# Shaping a minibinder for a tetratricopeptide repeat protein

The target is a tetratricopeptide repeat protein, or possibly one domain of it, from an unclassified member of the Spirochaetota. Its binding site spans several helices and their connecting loops, mixing aromatic and aliphatic side chains with polar ones.

Target sequence: MNVNDLLEEGRRSLKTKNYFTALDYFKQAYEIETDNPEVHYYLGITYGRMRRYEKSIEHLELVLKSELAFIHKIHVKMILGYIYTIQEKYDRALELFMSVVKSGIETAQAYAAIGYIMHKKGEVKEAIMNLYRAIEIDPKNANAHNSLGFILAEENINLDEALEECRKAVDLDPDNPAYLDSLGWVYYKMGKLPHAKSYIARALKHAPENEEIKKHLETIINS

Starting binder: DDDDLSDDEKKKKKKKKLEVTKKLINEQLKSHRKNPDMSVSERKKEFSKKVREGRGDELKPFSDEELQKLIDQIFDFEVFDIGGKGFFYIF

Computed backbone of the complex, before any changes:
């Protein structure tokens, strides 16, 4: 198989979430054309989906320096932004997401990510502004609703709105442990402890090893 | 005949191509939000038809082949990220 055939089979495998199979095809393509930016692009995506973040970063940073098309670089910036956010490298992640929105690409996901990062950096007003923008672009973005609701509750700004926003996130994805946790936290901030405990317990059922959720439960129990 | 263009004219054409590219990406993002349950293949076919039927002076910088390649690229990324829920669930 030539490089183009290998890339096509790798893409098919990636679309069906067959990541080990996709990786095999893209590695074979790499062995034929070590300097091909499109091969690095797909290797980086595949490693990222497999949560092999160091390998993913290695390949995707090479794509950013390459001559691949604008749309490839937008995609890479979103993936790298996510990975750097997981690694708590907030300045680099923010730079990448800001680059996407400043280029004129209107993705609710980028604005929601910016909002999340701004809050982690203590920029509460900027966080809320970006989350409202994400919701304006896509009213069905559960992450944006959840993040806005959590921030409003954490900062004790508007608990009624916080409740509405976190409920919207749960309605959109009912078994998501992050959304259940945030909703429970809003109830805790409202002094509604039975509701808070109930939602935190549901969150732990779906993510029993999540340390942040366990910390929230401990806080609620000791209140 | 891009070979006959001045450097200034080439820069303007490239800028116009980029502006149209951004517009088409944003139109695809909006289309996905309206019809999330439609198959990728059906959305791509409908999108391609709408773009070509809405043509005017803004598509002039593109050959037919260039435009099709751009549409193909836009929809490859829809399958990998825009339609996927996995990357941002920790927020």
């Amino acid at each position: 198989m030539n490089v183009n055939d290998l890339l096509e089979e790798g893409r098919r495998s990636l679309k069906t979430k067959n990541y080990f199979t996709a990786l095999d095809y893209f590695k074979q393509a790499y062995e034929i054309e070590t300097d091909n930016p499109e091969v690095h692009y797909y290797l980086g995506i595949t490693y990222g989906r497999m949560r092999r973040y160091e390998k993913s970063i290695e390949h995707l940073e090479l794509v950013l320096k390459s001559e691949l098309a604008f749309i490839h670089k937008i995609h890479v910036k979103m993936i790298l932004g996510y990975i750097y956010t997981i690694q708590e490298k907030y300045d680099r992640a923010l730079e990448l997401f800001m680059s996407v929105v400043k280029s004129g690409i209107e993705t609710a996901q980028a604005y929601a990510a910016i909002g999340y990062i701004m809050h982690k950096k203590g920029e509460v007003k900027e966080a809320i502004m970006n989350l409202y923008r994400a919701i304006e672009i896509d009213p069905k973005n559960a992450n944006a609703h959840n993040s806005l609701g959590f921030i409003l509750a954490e900062e004790n700004i508007n608990l009624d709105e916080a409740l509405e926003e976190c409920r919207k996130a749960v309605d959109l994805d009912p078994d998501n442990p992050a959304y259940l946790d945030s909703l429970g936290w809003v109830y805790y901030k409202m002094g509604k402890l039975p509701h808070a405990k109930s939602y935190i317990a549901r969150a732990l059922k779906h993510a029993p090893e999540n340390e942040e959720i366990k910390k929230h439960l401990e806080t609620i129990i000791n209140s | 005949d891009d070979d006959d263009l001045s450097d200034d004219e080439k820069k303007k054409k490239k800028k116009k191509k980029l502006e149209v590219t951004k517009k088409l990406i944003n139109e695809q993002l909006k289309s996905h939000r309206k019809n999330p349950d439609m198959s990728v293949s059906e959305r791509k076919k409908e999108f391609s038809k709408k773009v070509r039927e809405g043509r005017g002076d803004e598509l002039k910088p593109f050959s037919d082949e260039e435009l099709q390649k751009l549409i193909d690229q836009i929809f490859d990324f829809e399958v990998f990220d825009i339609g996927g829920k996995g990357f941002f669930y920790i927020f």

This 91-residue binder lays its first helix against target Phe70 and Ile105, its third against target Tyr41 and His75, and its tail loop around target Tyr82. Every structure and binding change here is computed, not observed. Each candidate carries mutations in the binder and is compared with the parent, the best design so far.

## Asp76→Glu + Phe80→Tyr + Ile90→Asn

Asp76 grazes target Arg11 and Tyr42. Phe80 lies against target Arg11, Leu14 and Tyr42, and Ile90 against target Tyr82 and Ile86. Would these mutations compromise the hold? Unlikely: it is predicted to tighten, and this candidate becomes the parent.

The binder shifts. Glu76 hydrogen-bonds to target Tyr42, Tyr80 moves to target Gln109, and Asn90 has no steady partner. Glutamate's longer reach may help, though no mutation can be credited alone.

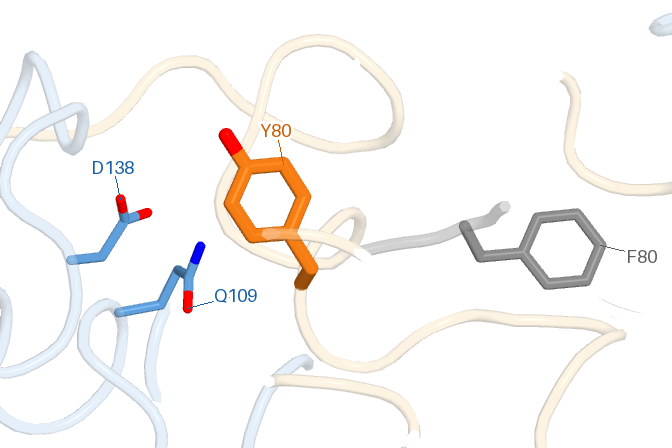
Phe80→Tyr near target Gln109 and Asp138, with the old binder overlaid on the new pose, the old side chain gray, the new orange and target residues blue. Throughout, dashed lines are the polar contacts of just the one model drawn; only those that persist from model to model count as bonds in the text.

## Leu18→Phe + Ile25→Met + Arg33→Lys

Leu18 and Ile25 cover target Phe70, while Arg33 hydrogen-bonds to the backbone of target Ile137. How is the favourability of binding affected? In the prediction, it falls sharply.

Phe18 and Met25 still reach target Phe70, but Lys33 finds no lasting partner and the pose moves. Lysine keeps the charge, yet perhaps cannot reproduce arginine's reach and hydrogen bonding.

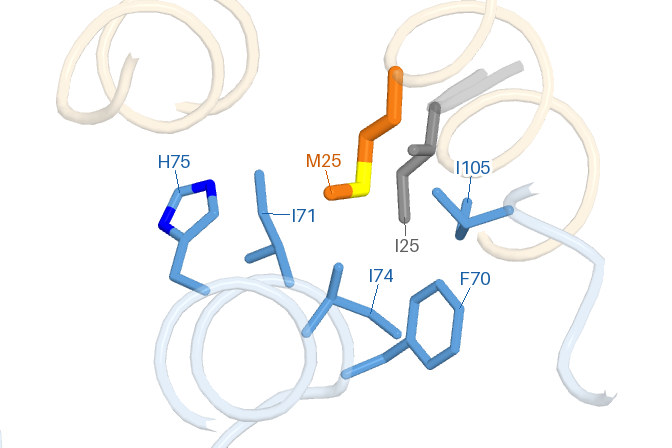
Ile25→Met beside target Phe70, Ile71 and Ile105.

## Gln73→Val + Glu76→Ile + Phe91→Met

Gln73 rests on target Ile71, Glu76 hydrogen-bonds to target Tyr42, and Phe91 skims target Tyr116. Tighter, looser or the same? Looser, as modelled.

Val73 and Ile76 still make contact and Met91 remains marginal, but the hydrogen bond is gone and binder Phe77 leaves target Tyr41 and Tyr42. Side chains that branch near the backbone may sit poorly in this helix.

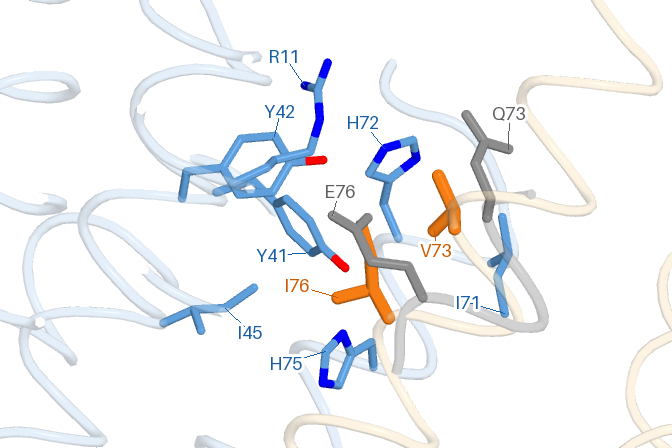
Gln73→Val + Glu76→Ile near target Tyr42, Ile71 and His72.

## Phe77→Tyr + Asp81→Met + Phe87→Arg

Phe77 sits among target Leu14, Tyr41, Tyr42, Ile45 and His75. Neither Asp81 nor Phe87 now has a steady partner. Gain, loss or no real change? A predicted gain, making this the new parent.

The pose shifts, with Tyr77 on target Tyr42, Ile45 and His75, and Arg87 unengaged. Met81 settles against target Ile74, His75, Met78 and Thr107. A flexible, oily side chain plausibly suits that largely nonpolar patch better than a carboxylate, although its effect is not isolated.

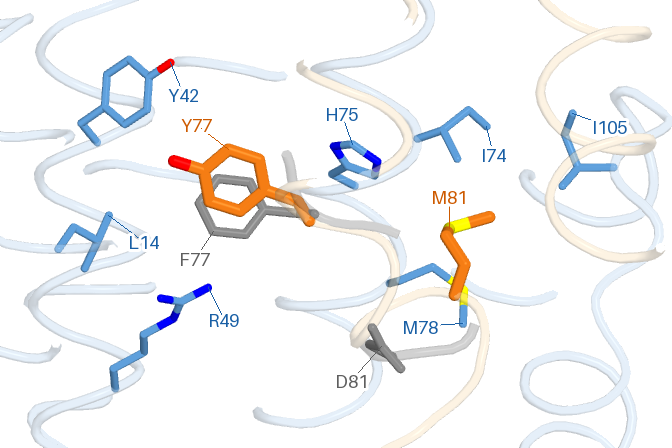
Phe77→Tyr + Asp81→Met near target Tyr42, Ile74, His75 and Met78.

## Glu76→Thr + Tyr80→Arg + Phe88→Leu

Glu76 now only brushes target Lys15. Tyr80 hydrogen-bonds to target Arg49 and lies on target Ile79 and Tyr82, while Phe88 nestles among target Tyr53, Tyr82, Ile83 and Ile86. Better, worse or a tie? Far worse, by computation.

Thr76 and Leu88 have no steady contacts, and Arg80 brings positive charge close to target Arg49. Repulsion and the vacated aromatic pocket probably both contribute.

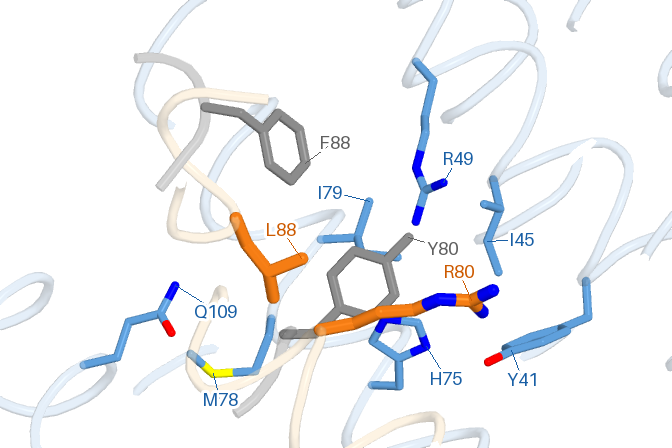
Phe88→Leu + Tyr80→Arg near target Arg49, His75 and Ile79, with the old binder overlaid on the new pose.

## Gln73→Arg + Glu76→Asp + Tyr80→His

Gln73 now hydrogen-bonds to target Tyr41 and His75, Glu76 is peripheral, and Tyr80 links target Arg49 and Tyr82. Does this version outdo the parent? No, its predicted binding is much poorer.

Arg73 forms a salt bridge with target Glu38, and Asp76 with target Lys15, while His80 retains only target Ile79. Charge pairs, which compete with water, apparently cannot repay the lost hydrogen bonds and packing.

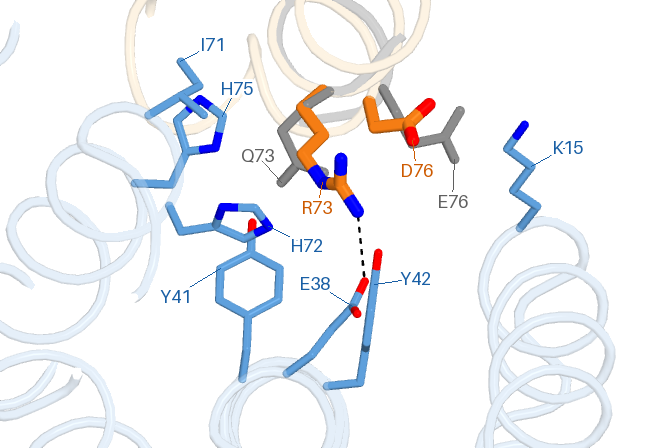
Gln73→Arg + Glu76→Asp near target Lys15, Glu38 and His72.

## Leu29→Ile + Gln73→Phe + Phe88→Arg

Leu29 touches target Thr107, Gln73 bonds to target Tyr41 and His75, and Phe88 fills the pocket by target Ile83. Is the hold likely to suffer? Yes, severely in the model.

Ile29 keeps its partner, Phe73 packs without hydrogen bonding, and Arg88 merely grazes target Asn143 as the binder shifts. A charged group presumably makes a poor tenant for that hydrophobic pocket.

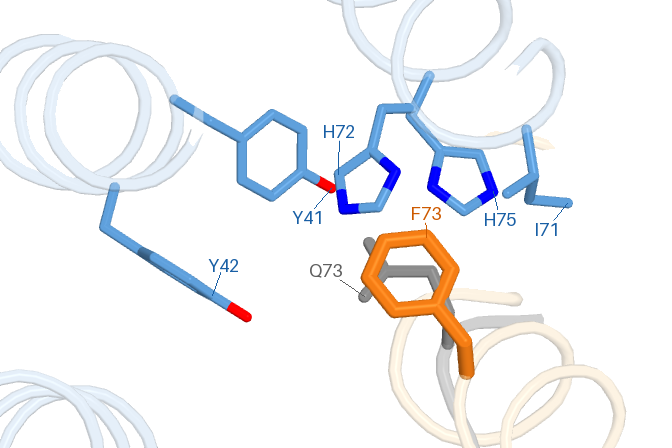
Gln73→Phe beside target Tyr41, Ile71, His72 and His75.

## Leu18→Gly + Ile74→Leu + Glu76→Val

Leu18 covers target Phe70, binder Ile74 meets target Ile71, and Glu76 skims target Lys15. What happens to the favourability of binding? It is computed to drop steeply.

Gly18 loses contact, Leu74 scarcely reaches target Ile71, and Val76 only brushes target Tyr41 and Tyr42. Hydrophobic cover thins, and glycine may also destabilise the first helix.

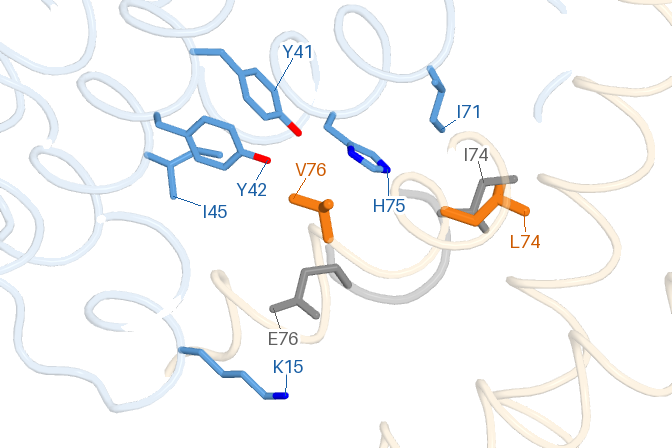
Ile74→Leu + Glu76→Val near target Tyr41, Tyr42 and Ile71.

## Gln73→Tyr + Tyr80→Thr + Phe88→Trp

Gln73 bonds to target Tyr41 and His75, Tyr80 to target Arg49, and Phe88 lies between target Tyr53 and Ile86. What is the verdict? Predicted binding is looser.

Tyr73 loses glutamine's hydrogen bonds. Thr80 bonds to target His75 and preserves the backbone bond to target Tyr82. Trp88 relocates toward target Ala113 and Tyr116, perhaps too bulky for the original pocket. Its new contacts may soften the loss.

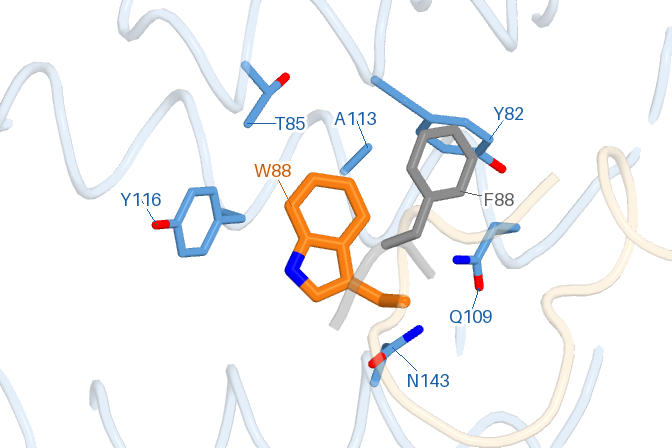
Phe88→Trp near target Tyr82, Ala113 and Tyr116, with the old binder overlaid on the new pose.

## Glu76→Gln + Tyr77→Trp + Tyr89→Leu

Glu76 grazes target Lys15, and Tyr77 lies on target Tyr42, Ile45 and His75. Tyr89 rests on target Tyr82, its backbone bonding to target Gln109 and Asn143. Say we build this: gain or loss? A large predicted loss.

Gln76 bonds to target Tyr42, but Trp77 keeps only target His75, and Leu89 trades its backbone bonds for one to target Tyr82. Binder Gln73 also loses its hydrogen bonds, suggesting that the larger ring may disturb the helix's seating.

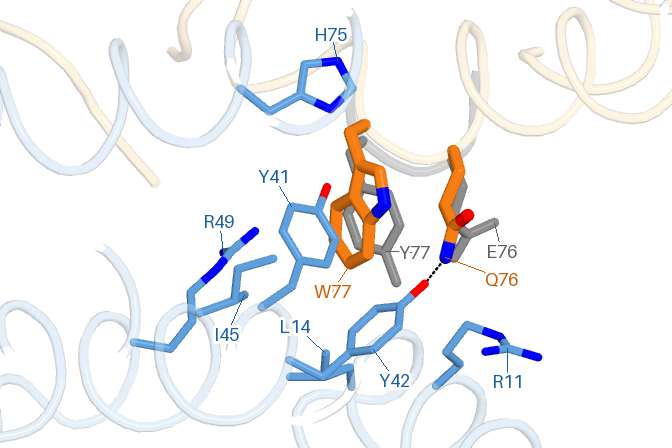
Tyr77→Trp + Glu76→Gln near target Tyr41, Tyr42 and His75.

## Asn26→Asp + Leu29→Tyr + Phe91→Val

Asn26 hydrogen-bonds to the backbone of target Gly104 and Glu106, and Leu29 touches target Thr107. Phe91 now lies among target Tyr82, Thr85, Ala113 and Tyr116. How should we tag this candidate? Much worse, in the model.

Tyr29 adds hydrogen bonds to target Ala108 and Gln109, but Asp26 and Val91 disengage. Aspartate lacks asparagine's donor group and brings like charge toward target Glu106, while valine is probably too small to replace the ring.

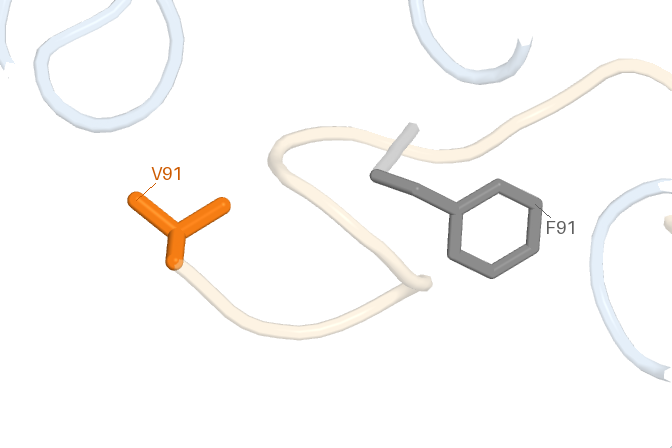
Phe91→Val, with the old binder overlaid on the new pose.

## Leu18→Ser + Gly83→Asn + Tyr89→Leu

Leu18 covers target Phe70, Gly83 skims target Tyr82 and Gln109, and Tyr89 bonds through its backbone to target Gln109 and Asn143. Is this the better binder? No, it is predicted to be far poorer.

Ser18 still touches target Phe70, Asn83 makes only glancing contacts, and Leu89 lacks those backbone bonds. Serine offers little oily surface, and replacing glycine may restrict the loop's shape.

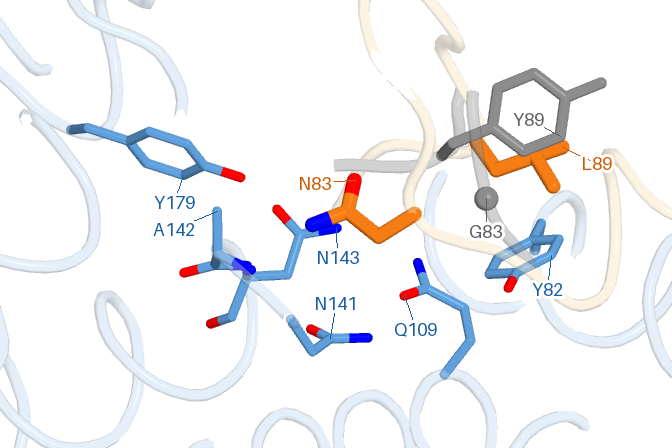
Tyr89→Leu + Gly83→Asn near target Tyr82, Gln109 and Asn143.

## Arg33→Val + Ile74→Ser + Met81→Ile

Arg33 holds target Ile137, binder Ile74 meets target Ile71, and Met81 reaches target His75, Met78 and Thr107. Would the grip be compromised? Yes, the expected weakening is large.

The binder shifts, Val33 detaches, and Ser74 and Ile81 make only faint contact. Each replacement is shorter and probably cannot span the same gap.

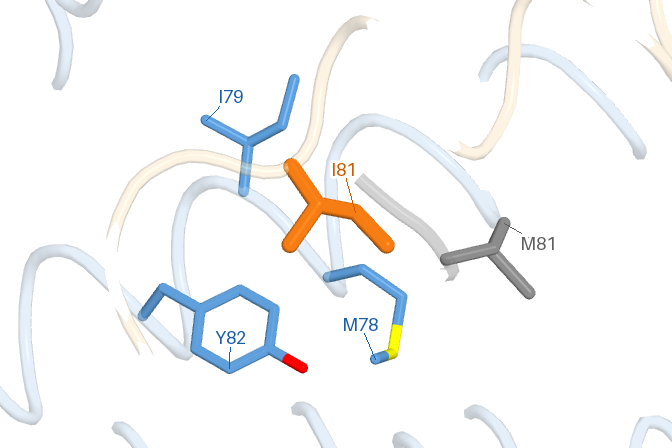
Met81→Ile near target Met78, Ile79 and Tyr82, with the old binder overlaid on the new pose.

## Glu76→Arg + Ile82→Phe + Phe91→Leu

Glu76 grazes target Lys15, Ile82 grazes target Gln109, and Phe91 sits by target Ala113 and Tyr116. Which way does the favourability of binding move? Well down, by prediction.

Phe82 gains target His75, but Arg76 approaches the like charge of target Arg11, and Leu91 drifts toward target Tyr53. Repulsion and a dislodged tail are plausible causes.

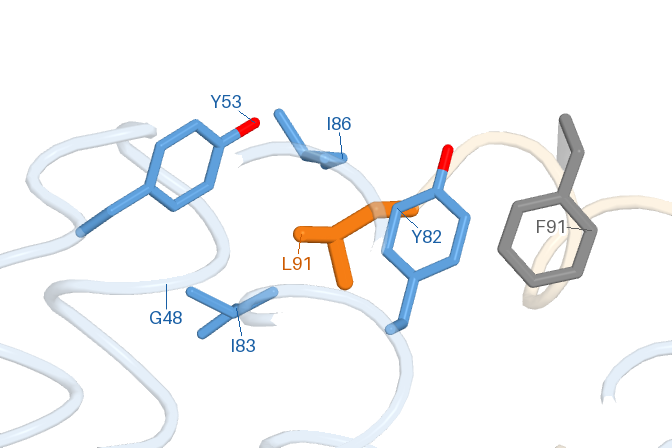
Phe91→Leu near target Tyr53, Ile83 and Ile86, with the old binder overlaid on the new pose.

## Tyr80→Glu + Phe88→Leu + Asn90→Gln

Tyr80 bonds to target Arg49, Phe88 occupies the pocket by target Ile86, and Asn90 now hydrogen-bonds to target Tyr179. Tighter, looser or unchanged? Computed binding is looser.

Glu80 forms a salt bridge with target Arg49 and keeps the backbone bond to target Tyr82. Gln90 switches to target Asn176, and Leu88 retains only target Tyr82. The loss is smaller than when Leu88 came with Arg80, possibly because the charges now complement each other, though the third mutation differs too.

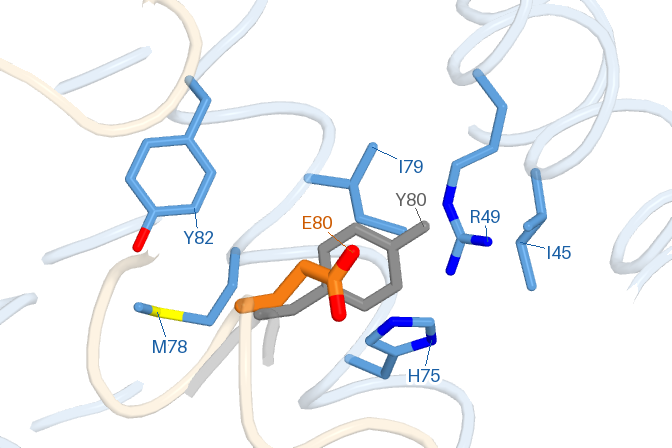
Tyr80→Glu beside target Arg49, Ile79 and Tyr82.

## Lys22→Trp + Phe88→Leu + Asn90→Tyr

Lys22 lies along target Phe70 and Ile105 and bonds to the backbone of target Ser103. Phe88 sits by target Ile86, and Asn90 by target Tyr179. Do we gain or lose? We lose heavily, in the prediction.

The binder cannot be placed reliably, so contacts offer no explanation. Disturbing the first helix and the tail together may be too much.

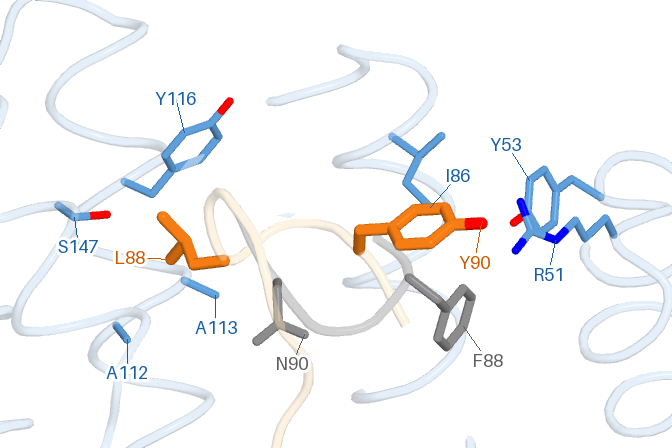
Phe88→Leu + Asn90→Tyr near target Tyr53, Ile86 and Tyr116, with the candidate overlaid on the parent's pose.

## Val51→Ile + Phe88→Thr + Asn90→Ser

Val51, in the second helix, has no steady target partner. Phe88 contacts target Tyr53 and Ile86, and Asn90 target Tyr179. Better, worse or level? Far worse, as modelled.

Again the placement is too uncertain to interpret. Small, polar threonine seems a poor substitute for the ring, but the blame cannot be divided.

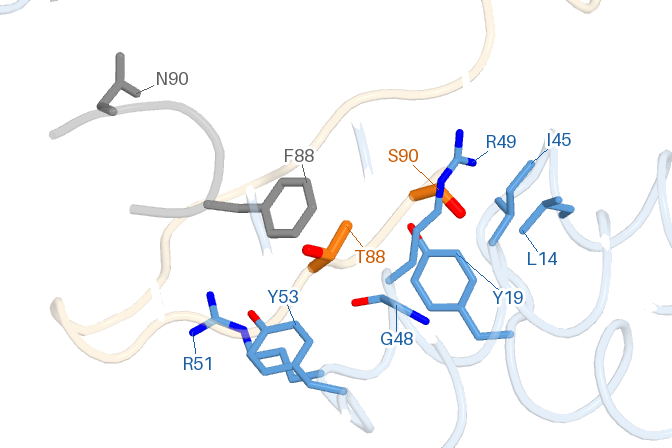
Phe88→Thr + Asn90→Ser near target Arg49, Arg51 and Tyr53, with the candidate overlaid on the parent's pose.

## Leu18→Phe + Tyr80→Leu + Ile82→Phe

Leu18 covers target Phe70, Tyr80 links target Arg49 and Tyr82, and Ile82 skims target Gln109. Does this improve on the parent? No, predicted binding is much weaker.

Phe18 and Phe82 keep the same partners, while Leu80 moves to target Leu14, Ile45 and His75. Binder Lys22 slips off target Ser103 and Ile105. Losing tyrosine's ring and hydroxyl may let the whole binder slide.

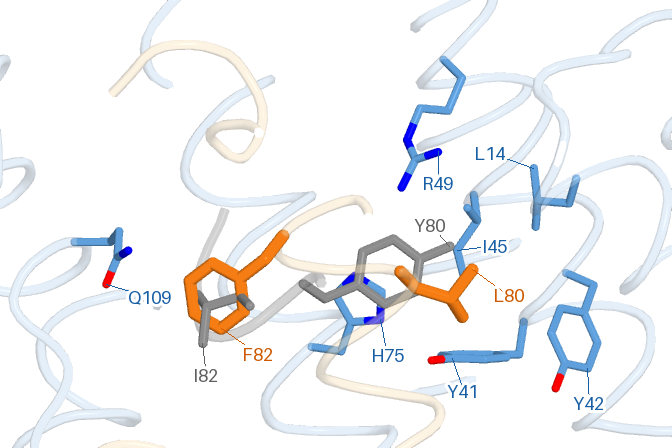
Tyr80→Leu + Ile82→Phe near target Leu14, Arg49 and Gln109, with the old binder overlaid on the new pose.

## The resulting design and what the target wants

The best design carries Asp76→Glu + Phe80→Tyr + Ile90→Asn and Phe77→Tyr + Asp81→Met + Phe87→Arg. Its interface is modelled with confidence, and its predicted binding far exceeds the starting binder's.

Final sequence: DDDDLSDDEKKKKKKKKLEVTKKLINEQLKSHRKNPDMSVSERKKEFSKKVREGRGDELKPFSDEELQKLIDQIFEYEVYMIGGKGRFYNF

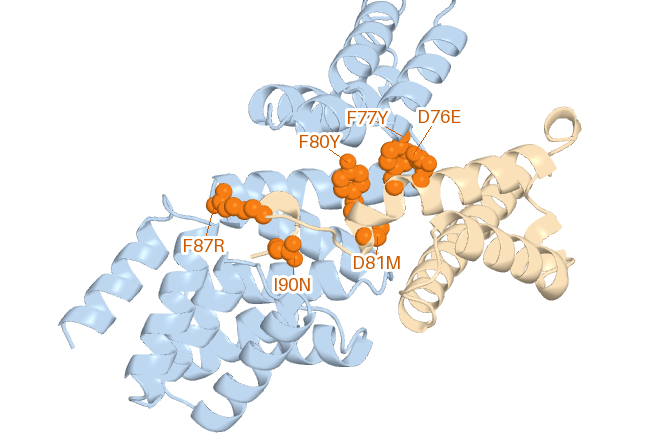
The final complex, with the target pale blue, the binder pale orange and side chains that differ from the start as orange spheres.

Because mutations come in groups, preferences at single positions remain inferences. On the binder's first helix, the predictions favor aliphatic Leu18 and Ile25 over target Phe70, with the hydrogen-bond donors Lys22, Asn26 and Arg33 meeting the target's backbone.

On the third helix, they favor polar Gln73 by target Tyr41 and His75, Ile74 against target Ile71, and aromatic Tyr77 by target Ile45. Tyr80 supplies both packing and a hydrogen bond to target Arg49, and long, hydrophobic Met81 reaches target Met78. In the tail, they favor the rings of Phe88, Tyr89 and Phe91 around target Tyr82, with Asn90 bonding to target Tyr179.

The predictions argue against positive charge near target Arg11 or Arg49, shortening side chains that reach the target, oversized rings at binder positions 77 and 88, and trading close packing for salt bridges.